# Mutations in a minibinder against a Nitrospira coiled-coil protein

The binder covers one face of the N-terminal helix of a coiled coil domain-containing protein from Nitrospira. This surface begins as a largely nonpolar patch, passes a lysine and continues through mostly polar side chains. The 67-residue minibinder lays its first helix along it, with further contacts from its second helix.

Target sequence: MGLKEAYPQKIETQLSVWESTVQEYSIKIKELKVKAEKLEGQAKRECHERVDVLEDKVKGLQTKLESGKHECEKVKAASEEAWEDMKVGTEQAWDNVKSGVEGGWSSLKEAMDKATSKLK

Starting binder sequence: SRAEELREIREFLFEVIEILREEIERLSEAEEEEPSEERERRRRAAEKLLRKVLRQYAGVVAAEAAQ

This is the structural model for those sequences.
């Protein structure tokens, strides 16, 4: 096993963990959606607005995760010679993905807390 | 050098091990609060991968020692 193989393994593992967590949130959002359908009037409208915000944040995270997967596939497809030339750029791209995911994650957690504690 | 390359590989594998250990712990804690078949499947998959990566890690450590 070389660096060209070990690096993607690290990235794929992190992405898989993040995907698992995003999927858990997607399920909870669907449950909130079902609860919203049982509400009436303004309460129903407000709950749906909160669900829409959550769905948008999940979609944003999924887009960022796809970007990370794309970078990882580029490394796996590269020759050893190409890897040496792309290494720094790939690490920088991953740092950007990681920063974006961490920021998006914080935003999703905050929105979910608000949605579940302020249904009233 | 080969020694430097093996050290970097070992460090990446160590990070993978730590990522998986933290995820397994998180899933185990969540299962106690709210059981889920999907979460259990994810936990077992993570454990299987962790065992594979631990073998890879041990192999790299042995290769380093041979340097």
């Amino acid at each position: 096993m070389g660096l060209k193989e070990a690096y993607p393994q690290k990235i794929e593992t992190q992405l898989s963990v993040w995907e698992s967590t995003v999927q858990e949130y997607s399920i909870k959002i669907k449950e909130l959606k079902v609860k919203a359908e049982k509400l009436e009037g303004q309460a129903k409208r407000e709950c749906h607005e909160r669900v829409d915000v959550l769905e948008d944040k999940v979609k944003g995270l999924q887009t960022k995760l796809e970007s990370g997967k794309h970078e990882c596939e580029k490394v796996k497809a590269a020759s050893e010679e190409a890897w040496e030339d792309m290494k720094v750029g790939t690490e920088q791209a991953w740092d950007n993905v990681k920063s974006g995911v961490e920021g998006g994650w914080s935003s999703l957690k905050e929105a979910m807390d608000k949605a579940t504690s302020k249904l009233k | 050098s080969r020694a430097e390359e093996l050290r970097e590989i070992r460090e990446f594998l160590f990070e993978v091990i730590e990522i998986l250990r933290e995820e397994i712990e998180r899933l185990s804690e969540a299962e106690e609060e709210e059981p889920s078949e999907e979460r259990e499947r994810r936990r077992r998959a993570a454990e299987k991968l962790l065992r594979k990566v631990l073998r890879q890690y041990a192999g790299v450590v042995a290769a380093e020692a041979a340097q």

All structures and changes in binding are computed, not measured. Each candidate carries mutations made in the parent, the best binder so far.

## 1. I9M+V53T

Binder I9, in helix 1, packs against target M1, G2, L3 and A6, while binder V53, in helix 2, grazes target Q9. Together the mutations are predicted to strongly disfavor binding. No reliable pose emerges, so contacts cannot explain the loss.

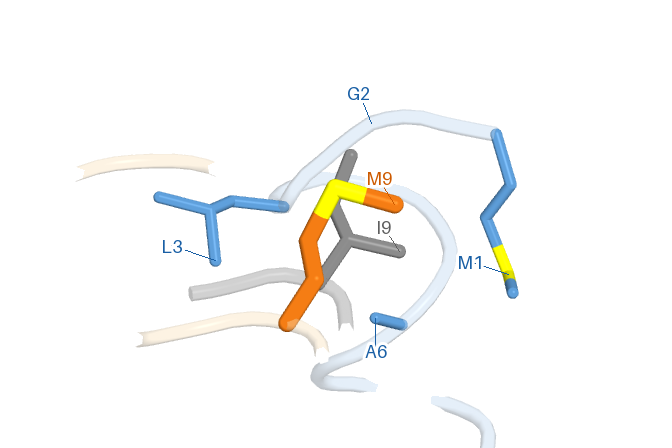
I9M beside target M1, G2, L3 and A6, with the old side chain gray, the new one orange and target residues blue. Dashes in these pictures mark polar contacts in a single prediction; the text goes by what most predictions agree on, which may be fewer bonds.

## 2. E15H

Binder E15 rests against target K10 and forms a salt bridge with it. The variant's predicted binding falls far below the parent's. Its placement is uncertain, but histidine lacks the negative charge that pairs with lysine, a plausible cause.

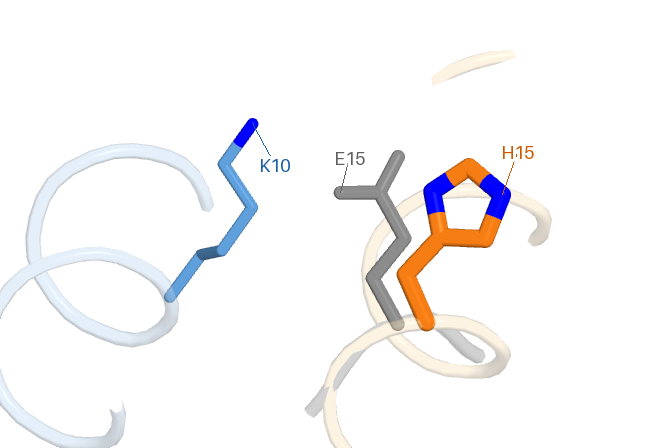
E15H, overlaid on the parent's pose, beside target K10.

## 3. I9L

Leucine replaces the binder isoleucine that covers target M1, G2, L3 and A6. In the screen, I9L is predicted to weaken binding. Leucine keeps only target M1 and A6, and binder Q56 also loses its packing against M1. Because the two side chains are isomers, shape probably matters here beyond hydrophobicity.

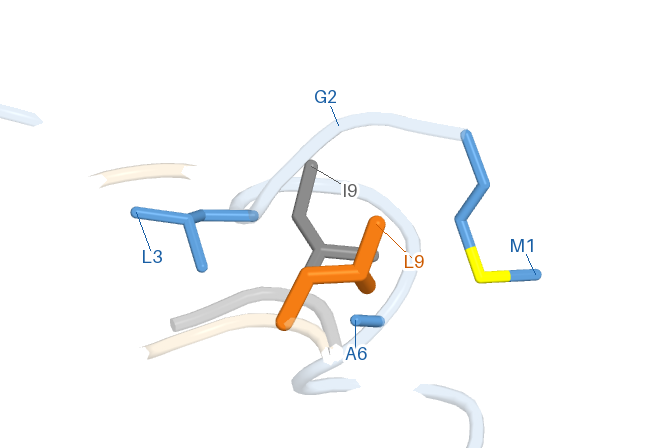
I9L with target M1, G2, L3 and A6.

## 4. R42M

Binder R42, in helix 2, touches and hydrogen-bonds to target S20. Computed binding is essentially unaltered, and the parent is retained. Methionine lies against target S20 and E24, which may offset the missing hydrogen bond.

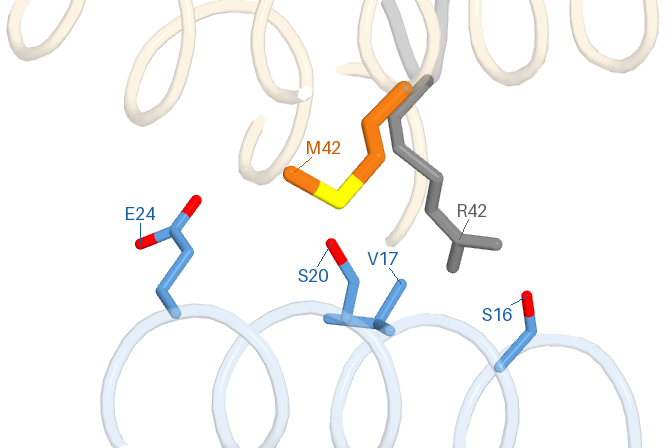
R42M with target S16, V17, S20 and E24.

## 5. I19F+R42I

Binder I19, midway along helix 1, contacts target T13, Q14 and V17, and binder R42 engages target S20. In the model, this pair heavily disfavors binding. The complex cannot be placed with confidence, leaving each mutation's role unresolved.

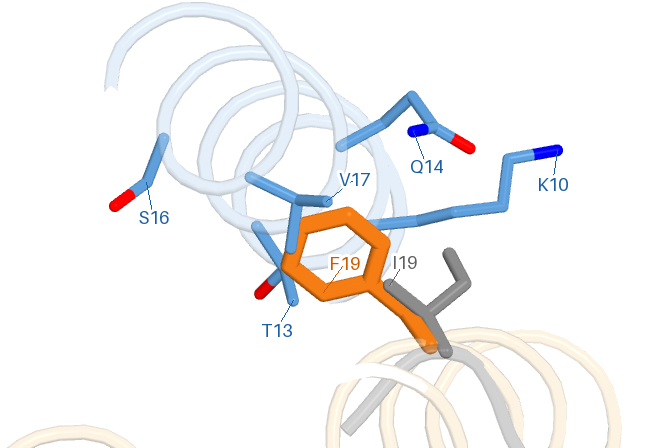
I19F, overlaid on the parent's pose, near target T13, Q14 and V17.

## 6. E38V+R42I

Binder E38 and R42 hydrogen-bond from helix 2 to target Q23 and S20, respectively. The variant greatly underperforms the parent in predicted binding. Neither new side chain can form such bonds, which may contribute, although there is no dependable pose to check.

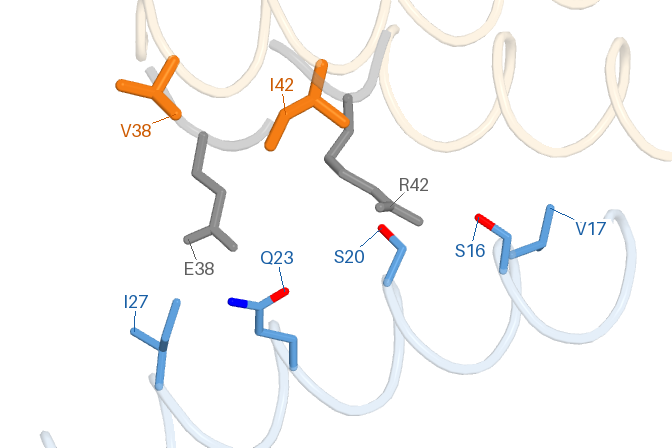
E38V and R42I, overlaid on the parent's pose, near target S20, Q23 and I27.

## 7. F12I

Binder F12, in helix 1, sits against target L3, A6, Y7 and K10. F12I is predicted to strengthen binding by a large margin, and this candidate becomes the parent. Isoleucine keeps target A6, Y7 and K10 but no longer reaches L3. A compact branched side chain may fit this part of the helix better than a broad ring.

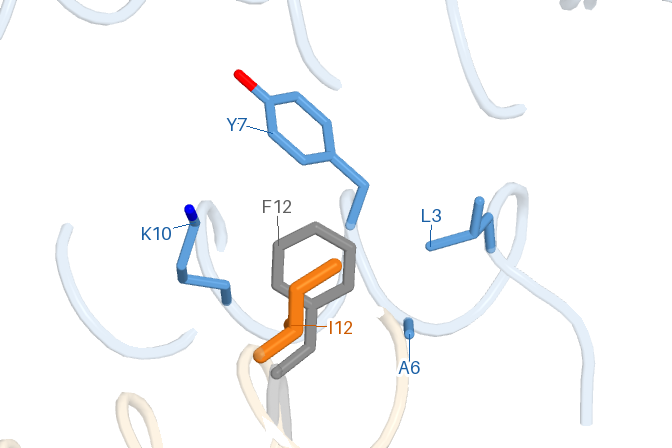
F12I with target L3, A6, Y7 and K10.

## 8. I9Y+L20S

In the new parent, binder I9 contacts target M1, G2 and L3, and binder L20 contacts target T13. Computed binding is much weaker. Tyrosine touches only target A6, serine scarcely reaches T13, and binder L13 loses target M1. Reduced nonpolar packing is a likely cause, though the two mutations are not separated.

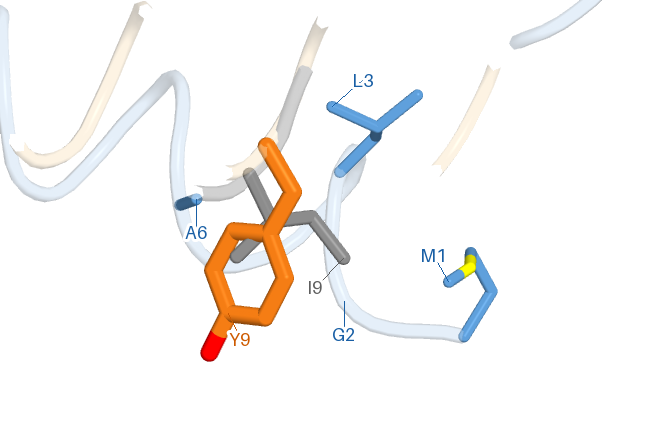
I9Y with target M1, G2, L3 and A6.

## 9. V16T+E23Y

Along helix 1, binder V16 meets target K10 and T13, and binder E23 meets target V17. These mutations are predicted to favor binding, and both join F12I in the parent. Threonine retains target T13, while tyrosine lies across target V17 and S20 and hydrogen-bonds to the serine. Binder R39 also gains a salt bridge with target E24. A ring bearing a hydroxyl may suit this mixed surface, but the gain belongs to the pair.

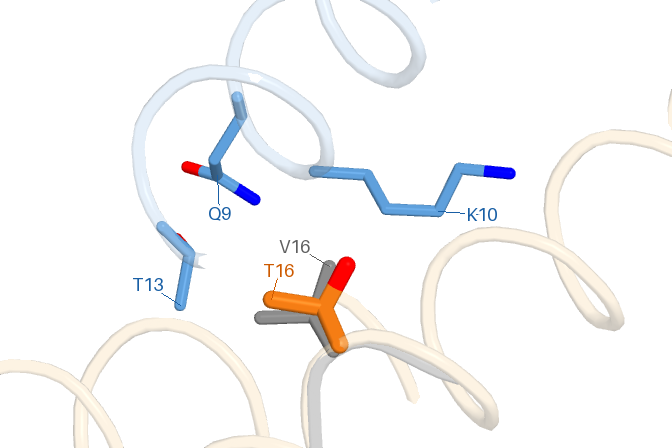
V16T with target Q9, K10 and T13.

## 10. E5R

Binder E5, near the start of helix 1, leans on target L3. The variant's modelled binding parallels the parent's, and the mutation is not kept. Arginine makes no persistent target contact, suggesting that this edge position contributes little.

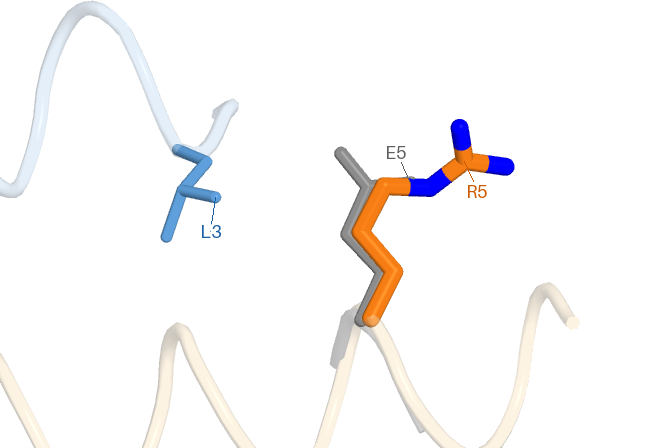
E5R with target L3.

## 11. R42I+Q56A

Binder R42 now packs against target S20 and hydrogen-bonds to its side chain, its backbone and target Q23. Binder Q56, in helix 2, touches target M1 and hydrogen-bonds to target Q9. The screen predicts that the pair weakens binding. Isoleucine only brushes S20, and alanine has no lasting contact. Binder I9 also loses target M1, and binder R39 loses its salt bridge. Loosening at both ends of the interface probably accounts for the decline.

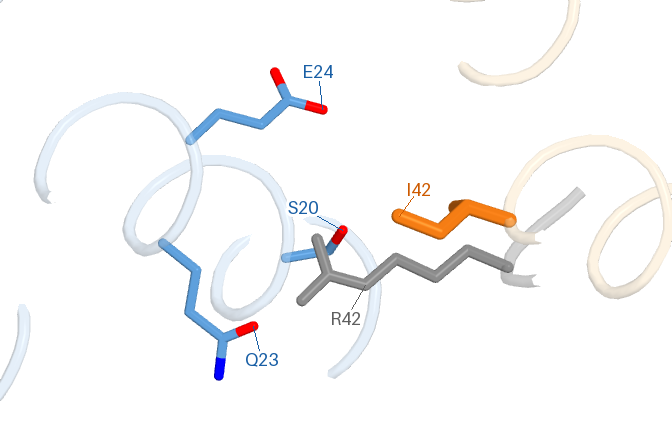
R42I with target S20, Q23 and E24.

## 12. I19H+R42H

Binder I19 rests on target T13 and Q14, while binder R42 bonds to target S20 and Q23. The calculation gives far weaker binding. Binder H19 touches and hydrogen-bonds to Q14 but leaves T13, and binder H42 disengages. Binder R26 stops packing against target T21, and binder E8 lies near the like-charged target E91. Lost contacts and repulsion may both contribute.

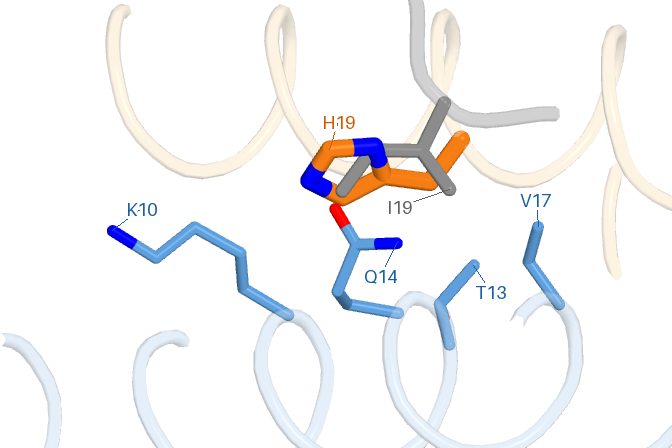
I19H with target K10, T13, Q14 and V17.

## 13. L20V+R26K

Binder L20 touches target T13. Binder R26, late in helix 1, packs against and hydrogen-bonds to target T21 and forms a salt bridge with target E24. The pair has a roughly neutral influence on predicted binding, so the parent stands. Valine hardly reaches T13 and lysine holds no steady contact, so the contacts do not explain this tolerance.

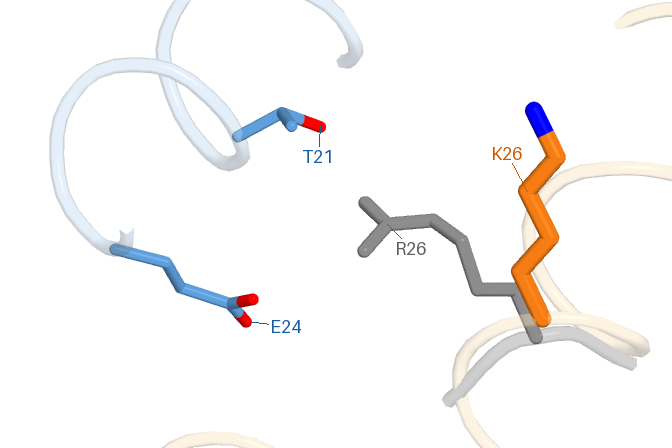
R26K with target T21 and E24.

## 14. I19E

Glutamate replaces the binder isoleucine lying over target T13 and Q14. This variant is expected to bind less well than the parent. It keeps Q14 and adds a hydrogen bond there, but gives up T13. Binder E15 and R26 also lose their packing against target K10 and T21, respectively. The new bond apparently does not repay the lost packing.

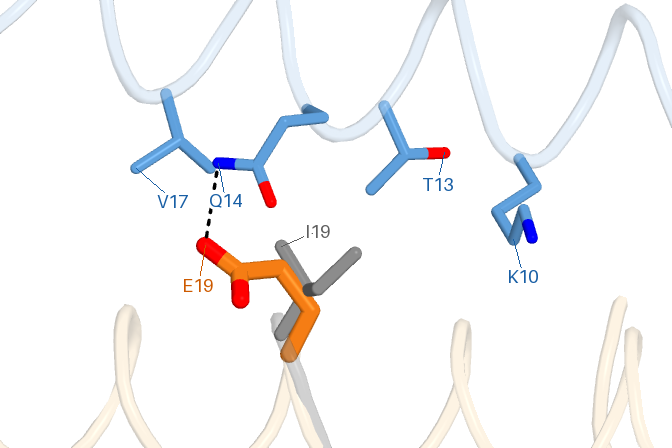
I19E with target K10, T13, Q14 and V17.

## 15. E8T+I19E

Binder E8 contacts target L3 and forms a salt bridge with target K87, while binder I19 covers target T13 and Q14. The combination is predicted to weaken binding. Threonine loses the bridge and only skims L3, and binder E19 shows the same contact changes as before. Since I19E is unfavorable alone, the effect of E8T is unclear.

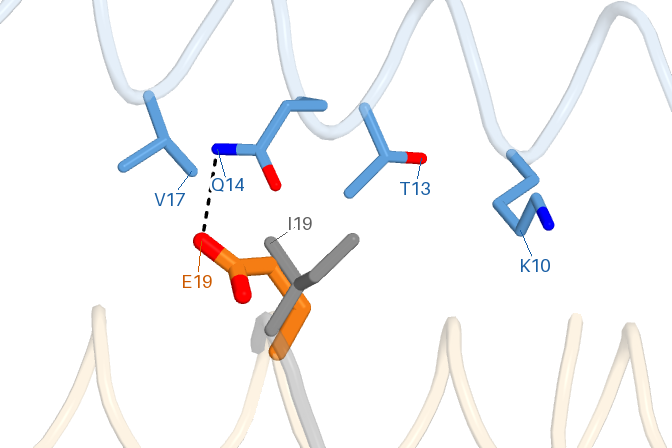
I19E in the double mutant, with target K10, T13, Q14 and V17.

## 16. R42H+Q56L

Binder R42 engages target S20 and Q23, and binder Q56 engages target M1 and Q9. Computed binding drops sharply. Without a trustworthy pose, the loss of hydrogen bonds from helix 2 is only a possible explanation.

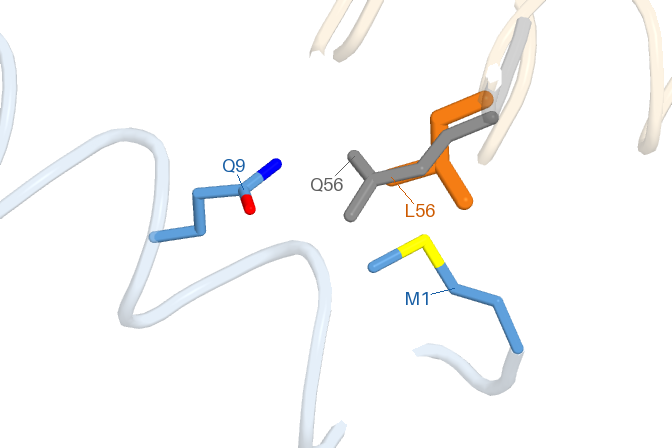
Q56L, overlaid on the parent's pose, with target M1 and Q9.

## 17. E22R

Binder E22, in helix 1, has no consistent contact with the target. E22R is about neutral for predicted binding and is not carried forward. Arginine likewise stays clear of the target, which probably explains why the charge reversal is tolerated.

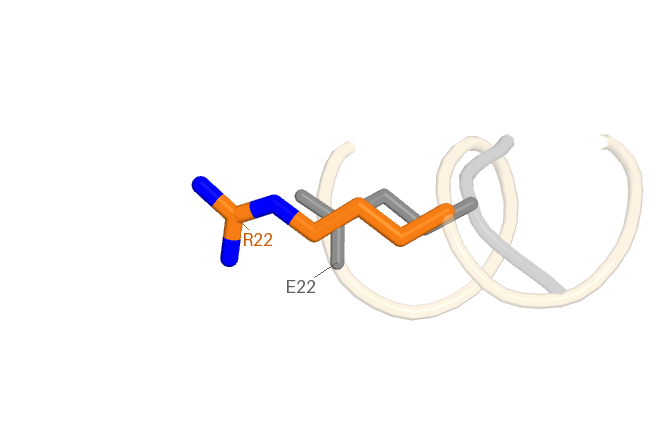
E22R, with no target residue near enough to draw.

## The best design and what the target favors

The best design is candidate 9, carrying F12I+V16T+E23Y. Its interface is confidently modelled, and its predicted binding is far better than that of the starting binder.

Final binder sequence: SRAEELREIREILFETIEILREYIERLSEAEEEEPSEERERRRRAAEKLLRKVLRQYAGVVAAEAAQ

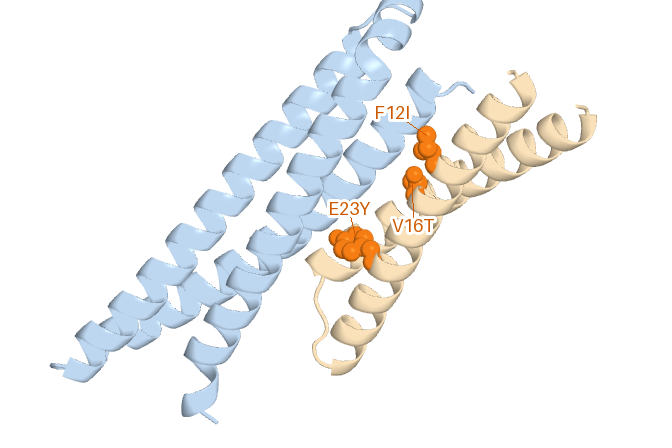
The final complex, with the target pale blue, the binder pale orange and the side chains changed by F12I+V16T+E23Y as orange spheres.

The predictions favor isoleucines along binder helix 1: at position 9 against target M1, G2 and L3, at 12 against target A6, Y7 and K10, and at 19 against target T13 and Q14. They also favor an acidic binder residue at 15 beside target K10, and binder T16 and Y23 together, facing target T13, V17 and S20.

On helix 2, the favored binder keeps R42 at target S20 and Q23, and Q56 at target M1 and Q9. A long, flexible side chain seems to suit binder position 42: methionine is tolerated in the starting design, whereas every candidate with isoleucine or histidine there fares worse, always alongside another mutation. Binder positions 5 and 22 accept charge reversal, and L20V+R26K changes little. The predictions argue against leucine at binder position 9, phenylalanine at 12, histidine at 15 and glutamate at 19, where a new hydrogen bond comes at the expense of nonpolar packing.